# Side-chain swaps in a nanobody against a poly(3-hydroxybutyrate) depolymerase

Target, a poly(3-hydroxybutyrate) depolymerase sequence from Gammaproteobacteria: MSRIQIHRAHAMDHEHALRVADELAREMTAHYDFEWHWEGERLKLRRTGLKGEVAVNPQDIGVDLELGMMLRPFKGRIEQEVVRQLEAILKRHS

Starting binder, a 113-residue nanobody: QVQLQESGGGLVQAGGSLRLSCAASGNTSSIFVMGWYRQAPGKEREFVAAINRHGHTAYADSVKGRFTISRDNAKNTVYLQMNSLKPEDTAVYYCASDSSDYWGQGTQVTVSS

Structure prediction before any mutation:
């Protein structure tokens, strides 16, 4: 199982952190045609070959992706893009 | 549901070239990645190459620089150009996608020394 796990700290209030997570989901949708939906304070994605979650916690935002067979060759690219997008978004909101 | 049809295999001398094709039909809008795996006799299937909807590619180390994967979005078809073929490239080549859970018949590639 190929897995990407990313965590980044934040000092934002809850509603602001949710907007950051939503912005990240929109960028990931634009690059990888993912459909995200909210389940409480977590964004969820499930499709053939991919599971994803973005968790908004009081002091960090976590991204967890599980990659199936066809996406495994792209793991590094996907991870780098998620890190790049999340860090850019957090910088804009700091 | 997506159906994949491979073609283009055959017998070729070492150093030669072949081009494989994989045509997708059915619910092709759900496909984000297509690619190729291969299986030689007595060995496990191994990754060869993949291309995503945005044109990003990935290759197994054993084929980098010799094989090129490309995609014709209008035809829902991917191609694998195989150059500088070696006897160790002999295998059944299978097309696969992220929207398919099964392997087809594959196409046989045989490289003679």
């Amino acid at each position: 199982m190929s897995r990407i796990q990313i965590h980044r700290a934040h000092a934002m209030d809850h509603e602001h952190a949710l907007r950051v997570a939503d912005e990240l989901a929109r960028e990931m949708t634009a690059h990888y045609d993912f459909e995200w939906h909210w389940e409480g304070e977590r964004l969820k994605l499930r499709r053939t070959g991919l599971k994803g979650e973005v968790a908004v916690n009081p002091q960090d935002i976590g991204v967890d992706l599980e990659l199936g067979m066809m996406l495994r060759p792209f793991k590094g690219r996907i991870e780098q893009e998620v890190v790049r997008q999340l860090e850019a978004i957090l910088k804009r909101h700091s | 549901q997506v159906q994949l049809q491979e073609s283009g295999g055959g017998l070729v001398q070492a150093g030669g070239s072949l081009r494989l094709s994989c045509a997708a039909s059915g619910n092709t809008s759900s496909i984000f990645v297509m690619g190729w795996y291969r299986q030689a006799p007595g060995k496990e299937r191994e990754f060869v190459a993949a291309i995503n909807r945005h044109g990003h590619t990935a290759y197994a180390d054993s084929v980098k620089g010799r094989f090129t994967i490309s995609r014709d979005n209008a035809k829902n078809t991917v191609y694998l150009q195989m150059n500088s073929l070696k006897p160790e490239d002999t295998a059944v080549y299978y097309c696969a996608s992220d929207s398919s859970d099964y392997w087809g018949q594959g196409t046989q590639v045989t490289v003679s020394s």

The site combines a greasy patch of the target (M69, M70, L71, P73, F74) with a more polar flank (H31, Y32, D33, E35, R47). The binder meets it with framework residues and all three loops, CDR1, CDR2 and CDR3. Numbering is sequential along each chain, rather than by an antibody scheme.

All structures and binding changes here are computed, and none is measured. Each candidate is built on the best design so far, the baseline, and compared with it.

## Around target R47 and F74

The D98→E variant is thought to leave this binder better able to bind the target. In CDR3, D98 forms a salt bridge with target R47 and rests against target M70. Glutamate keeps both and also reaches target T48 and L71, while binder R53 comes near the like-charged target R47. The extra methylene probably lets the acid pair its charge while covering more surface. E98 enters the baseline.

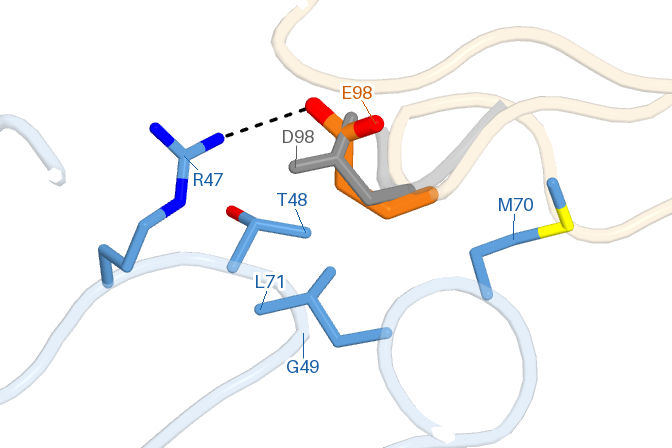
D98→E near target R47, T48, M70 and L71, with the old side chain gray, the new one orange and target residues blue. The close-ups each come from a single predicted structure, whose polar contacts are dashed; the description keeps to bonds found in a majority of the models.

If S30→V/M34→V/A50→T is made, binding is likely to be far poorer. In the baseline binder, S30 hydrogen-bonds through its backbone to target R47, M34 grazes target M70, and A50 sits against target F74. All three replacements branch close to the backbone, which may be hard to accommodate. The candidate cannot be placed reliably on the target, however, and no single swap can be blamed.

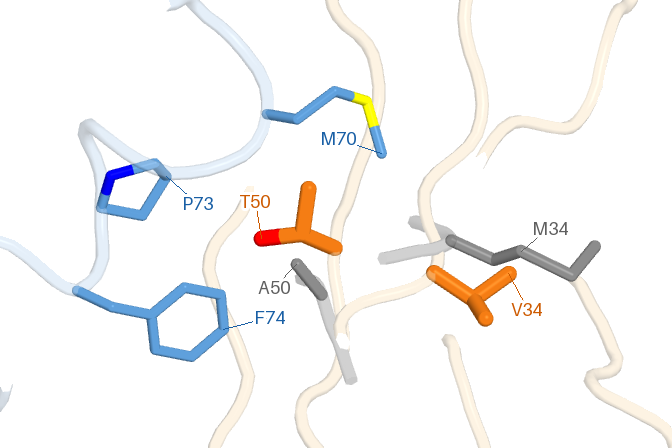
A50→T and M34→V near target M70, P73 and F74.

With S30→R/N52→L/H56→Y, the predicted affinity rises. R30 in CDR1 keeps the backbone bond to target R47. In CDR2, L52 replaces a polar amide with a hydrocarbon against target F74, a plausible match, while Y56 touches target F74 and R77 more lightly than histidine does. Binder F32 and H54 gain contact with target F34 and Y32 respectively, and a few contacts elsewhere lapse. The three swaps share the credit and are carried forward together.

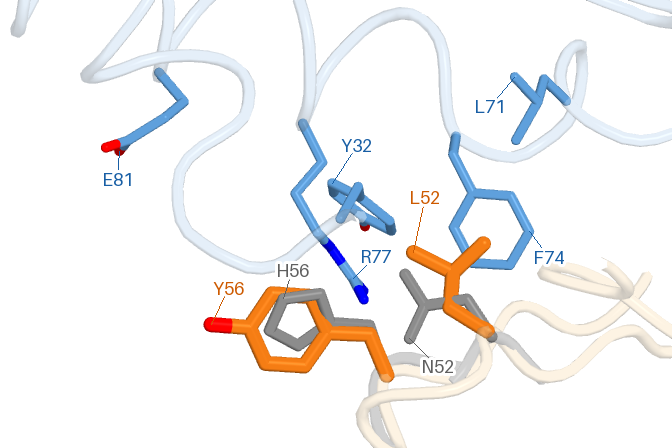
H56→Y and N52→L near target Y32, L71, F74 and R77.

The expected consequence of Y56→T is preserved binding. Where tyrosine brushes target F74 and R77, the smaller threonine settles against F74 alone, and binder E98 regains target T48. This CDR2 position apparently does not need a ring. With no clear gain, the baseline keeps Y56.

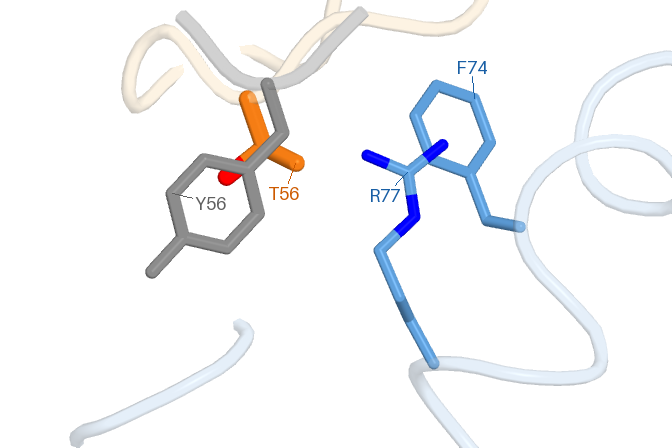
Y56→T beside target F74 and R77.

## Where the loops meet the target's nonpolar residues

Applied to this binder, E98→D is predicted to be detrimental. The shorter acid still pairs with target R47 but no longer lies against target M70. Because the charge is unchanged, this reversal suggests that reach matters too, and E98 stays.

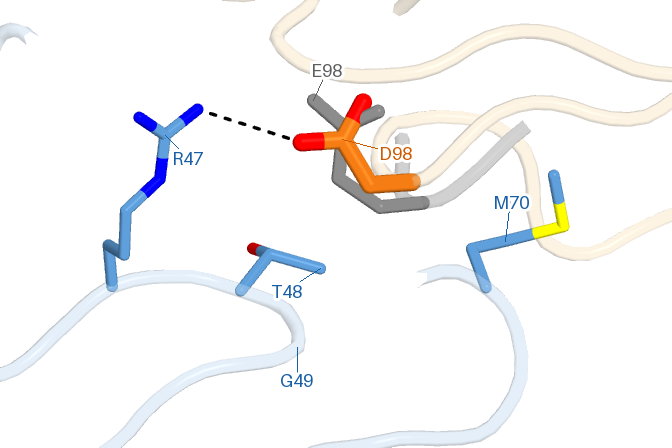
E98→D near target R47, T48 and M70.

For F32→E, the affinity forecast is a decline from the baseline. The binder's F32, in CDR1, nestles among target Y32, F34, R47 and L71. Glutamate merely skims that arginine, despite its opposite charge, and small gains elsewhere do not compensate. This hollow seems to reward nonpolar surface more than an added acid.

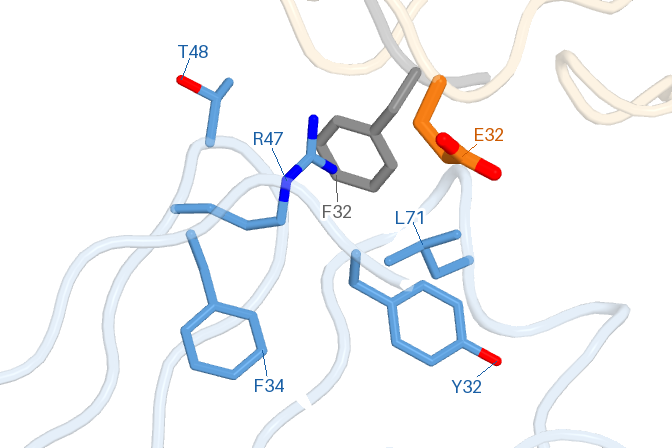
F32→E among target Y32, F34, R47 and L71.

The G35→S variant is thought to leave the binder less able to bind. Either residue at this CDR1 position makes only slight contact with target M70. Nearby, framework Y37 gains contact with M70 but loses its hydrogen bond to the backbone of target M69. Even a small side chain may therefore nudge a useful neighbor out of place.

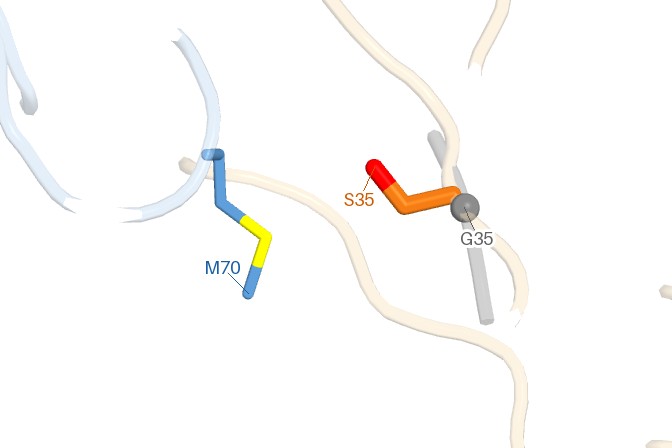
G35→S beside target M70.

If L52→I is made, binding is likely to be poorer. Both isomers lie against target F74, so the contacts do not explain the difference. Isoleucine's earlier branch point may suit this part of CDR2 less well, and the baseline retains leucine.

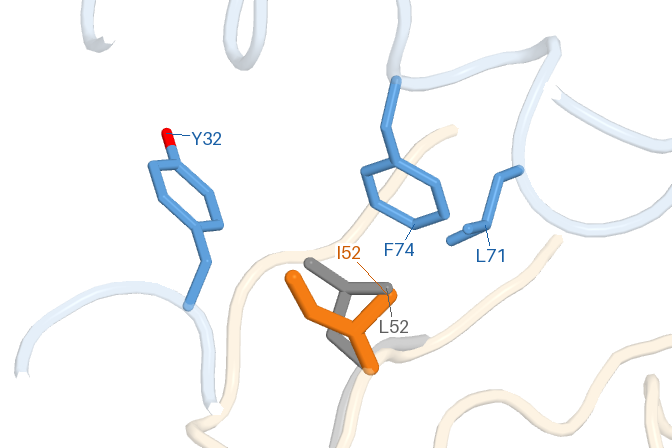
L52→I near target Y32, L71 and F74.

With R30→H/H54→Y/A58→I, the modelled affinity falls sharply. Binder H30 retains the backbone bond to target R47, and I58 covers target P73 and F74 as alanine does. In CDR2, Y54 keeps target Y32 but gives up both the contact with target H31 and the hydrogen bond to its backbone. Binder T57 also loses a backbone bond to target R77. These polar losses may contribute, but the three swaps cannot be judged separately.

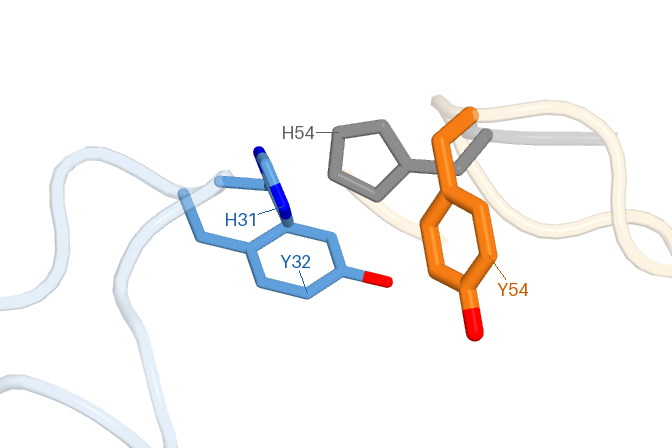
H54→Y beside target H31 and Y32.

The computed consequence of F32→N is weakened binding. Asparagine only skirts target Y32, F34 and R47 and loses target L71 altogether. A neutral polar group thus falls short at binder position 32 just as an acid does, which points to lost hydrophobic contact as the shared cause.

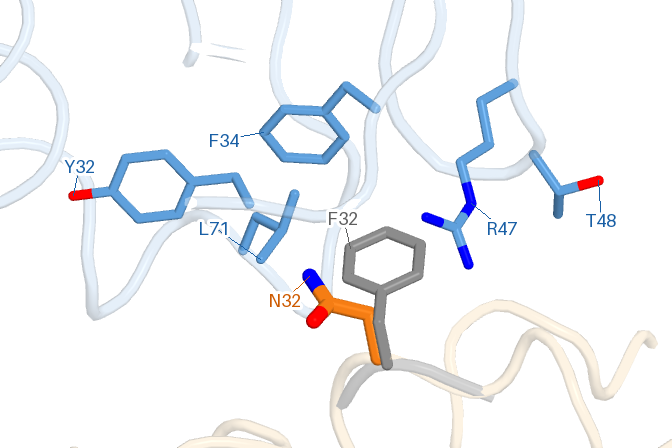
F32→N among target Y32, F34, R47 and L71.

Applied to the baseline, I51→P is predicted to be strongly detrimental. Binder I51 has only a glancing contact with target F74, yet the proline candidate yields no dependable docking arrangement. Proline removes a backbone hydrogen-bond donor and restricts the chain, so it may distort the strand leading into CDR2.

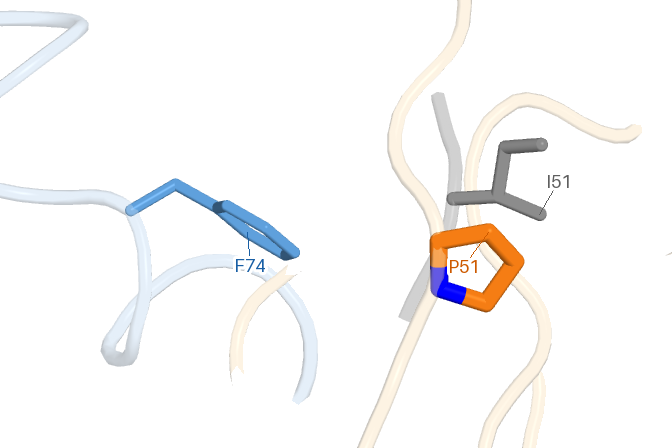
I51→P near target F74.

## The target's polar flank and its surroundings

For F32→I, the affinity forecast is an improvement over the baseline. Isoleucine keeps target Y32, R47 and L71 while letting go of F34. Binder R30 gains a hydrogen bond to the backbone of target D33, although it also approaches the positive target R47. Binder E98 now lies against that arginine, and binder T57 loses its bond to target R77. A compact hydrophobe seems to fill the hollow while letting its neighbors settle. I32 joins the baseline.

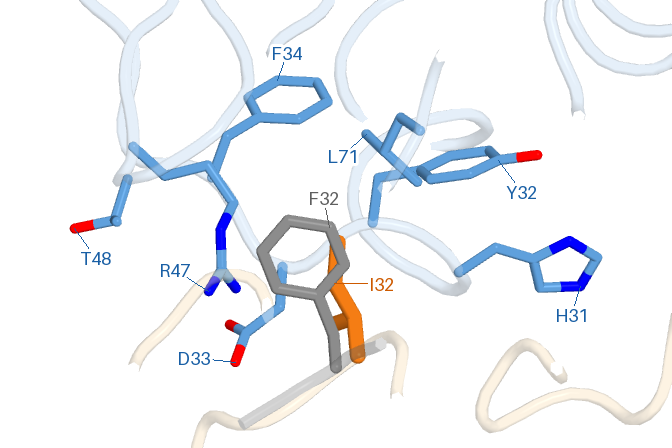
F32→I among target Y32, D33, F34, R47 and L71.

The R30→H/V33→W/M34→Y variant is thought to be far less able to bind. In the current baseline, binder R30 forms salt bridges with target D33 and E35, whereas histidine only grazes D33 and R47. Binder W33 adds a hydrogen bond to the backbone of target M70 but loses valine's contact with target L71, and Y34 finds no lasting partner. Binder I32, Y37 and A96 also shed contacts with the greasy patch. Lost charge pairing and added CDR1 bulk could both be responsible.

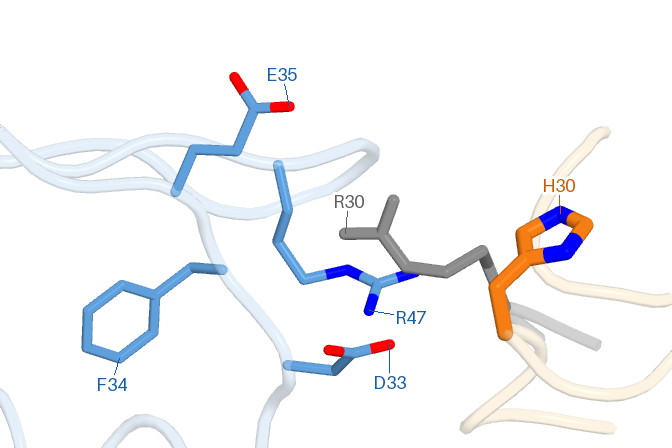
R30→H near target D33, E35 and R47.

If E98→K is made, binding is likely to be much poorer. Lysine abandons the salt bridge with target R47 and the contact with target M70, resting only against target T48. Binder R30 also loses its bond to the backbone of target D33, and I32 leaves target Y32. A positive charge beside the target's arginine probably turns attraction into repulsion.

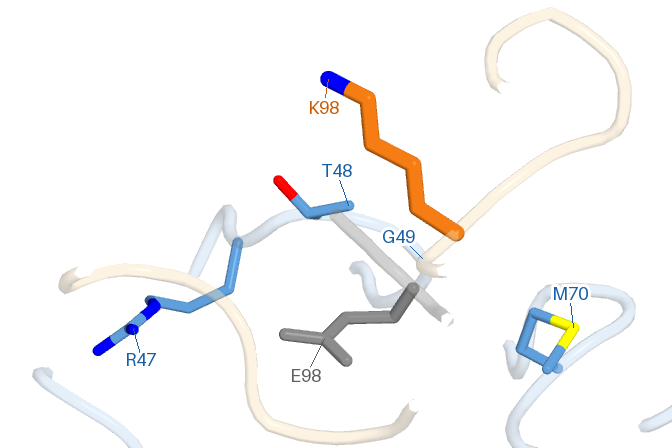
E98→K near target R47, T48 and M70.

With R53→H/A96→L/E98→Y, the predicted affinity drops steeply. In CDR2, H53 loses arginine's faint contacts with target H31 and D33. In CDR3, L96 meets target M70 just as alanine does, while Y98 lies against target R47 but cannot form a salt bridge. Binder R30 loses its hydrogen bonds to target D33 and R47. The missing acid fits the lysine result, though it is not isolated here.

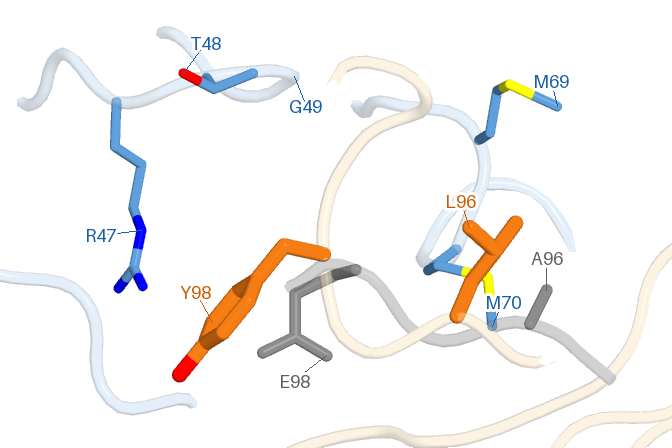
E98→Y and A96→L near target R47, M69 and M70.

The expected consequence of R30→G is greatly weakened binding. Glycine preserves the backbone bond to target R47 but removes both salt bridges, to target D33 and E35, along with the hydrogen bond to the D33 backbone. This lone swap shows how much the baseline depends on the arginine side chain, presumably because its long, positive arm reaches both acids.

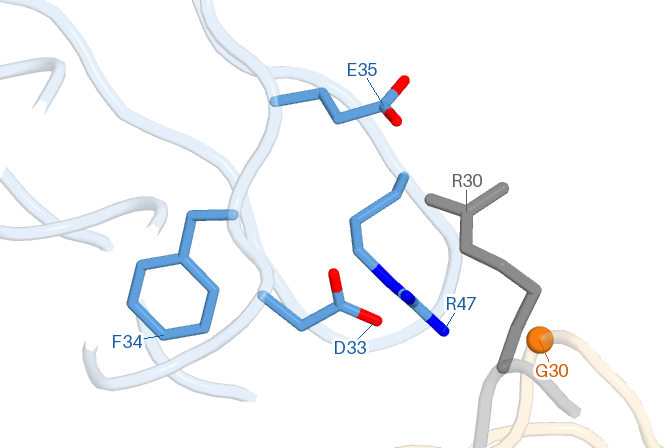
R30→G near target D33, E35 and R47.

Applied to this binder, I32→Y is predicted to be strongly detrimental. The new tyrosine keeps target Y32, R47 and L71 and adds target F34. However, binder R30 loses its hydrogen bond and salt bridge to target D33, and binder H54 loses contact with target H31. The larger ring appears to gain surface at the expense of more valuable neighboring interactions.

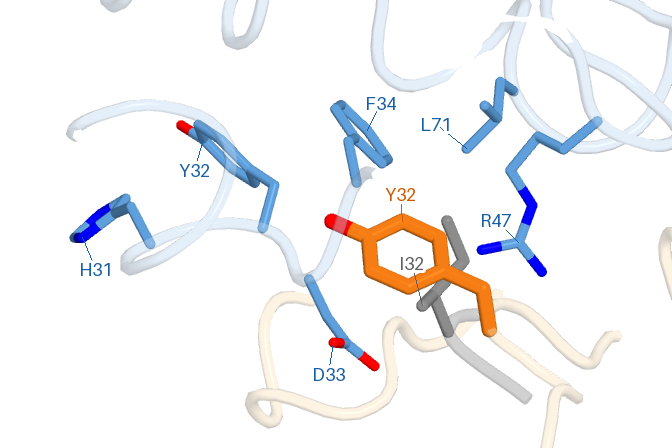
I32→Y among target H31, Y32, D33, F34, R47 and L71.

For R30→Q/A50→D/R53→K, the affinity forecast is a large decline from the baseline. Binder Q30 lacks the charge that pairs with target D33 and E35, D50 brings an acid to a position facing target F74, and K53 alters a marginal contact. The first two look chemically unfavorable, but the candidate's placement is too uncertain to trace any new contacts or apportion the loss.

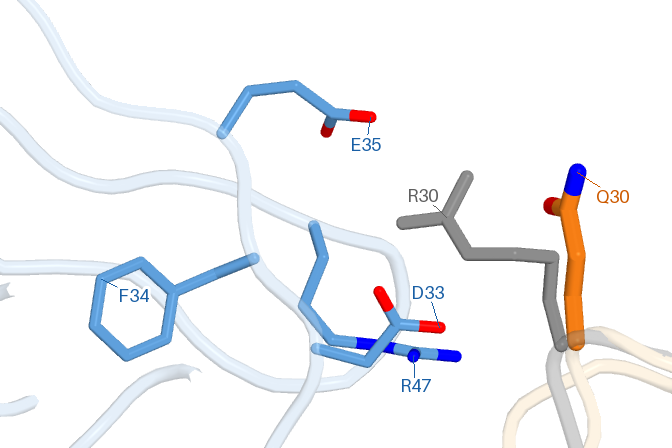
R30→Q near target D33, E35 and R47, with the variant laid onto the earlier design's pose.

## What this target wants from a binder

The best design carries S30→R/F32→I/N52→L/H56→Y/D98→E. Its interface is modelled with confidence, and it is predicted to bind far better than the starting nanobody.

Final sequence: QVQLQESGGGLVQAGGSLRLSCAASGNTSRIIVMGWYRQAPGKEREFVAAILRHGYTAYADSVKGRFTISRDNAKNTVYLQMNSLKPEDTAVYYCASESSDYWGQGTQVTVSS

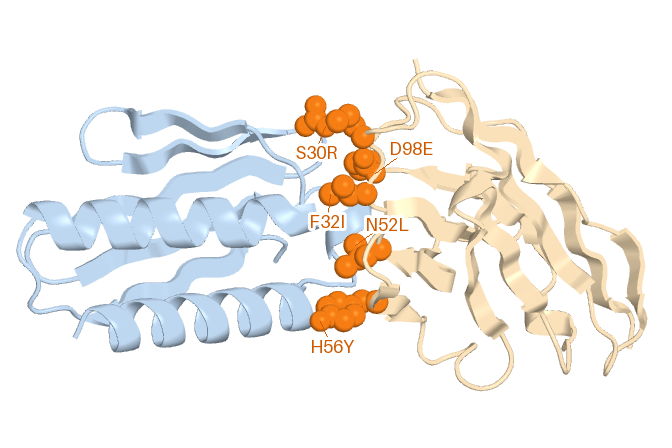
The whole final complex, with the target pale blue, the binder pale orange and the side chains that differ from the start as orange spheres.

The predictions favor two charged anchors on the binder: arginine at 30 for target D33 and E35, and glutamate at 98, long enough to pair with target R47 while covering M70. Binder position 32 does best with a compact hydrophobe against target Y32 and L71. Isoleucine outperforms both rings tried, and the small polar or acidic replacements fall short of phenylalanine.

Against target F74, leucine is preferred to isoleucine at binder position 52, while position 56 accepts tyrosine or threonine. Binder V33, Y37, F47, A50, A58, A96 and W103 cover the greasy patch, and H54 meets target H31 and Y32, although none of these is tested alone.

The predictions argue against removing the side chain at binder position 30, shortening the acid or reversing its charge at 98, replacing glycine with serine at 35, and putting proline at 51. Above all, they favor side chains that fit their own spot without displacing a neighbor's salt bridge or hydrogen bond.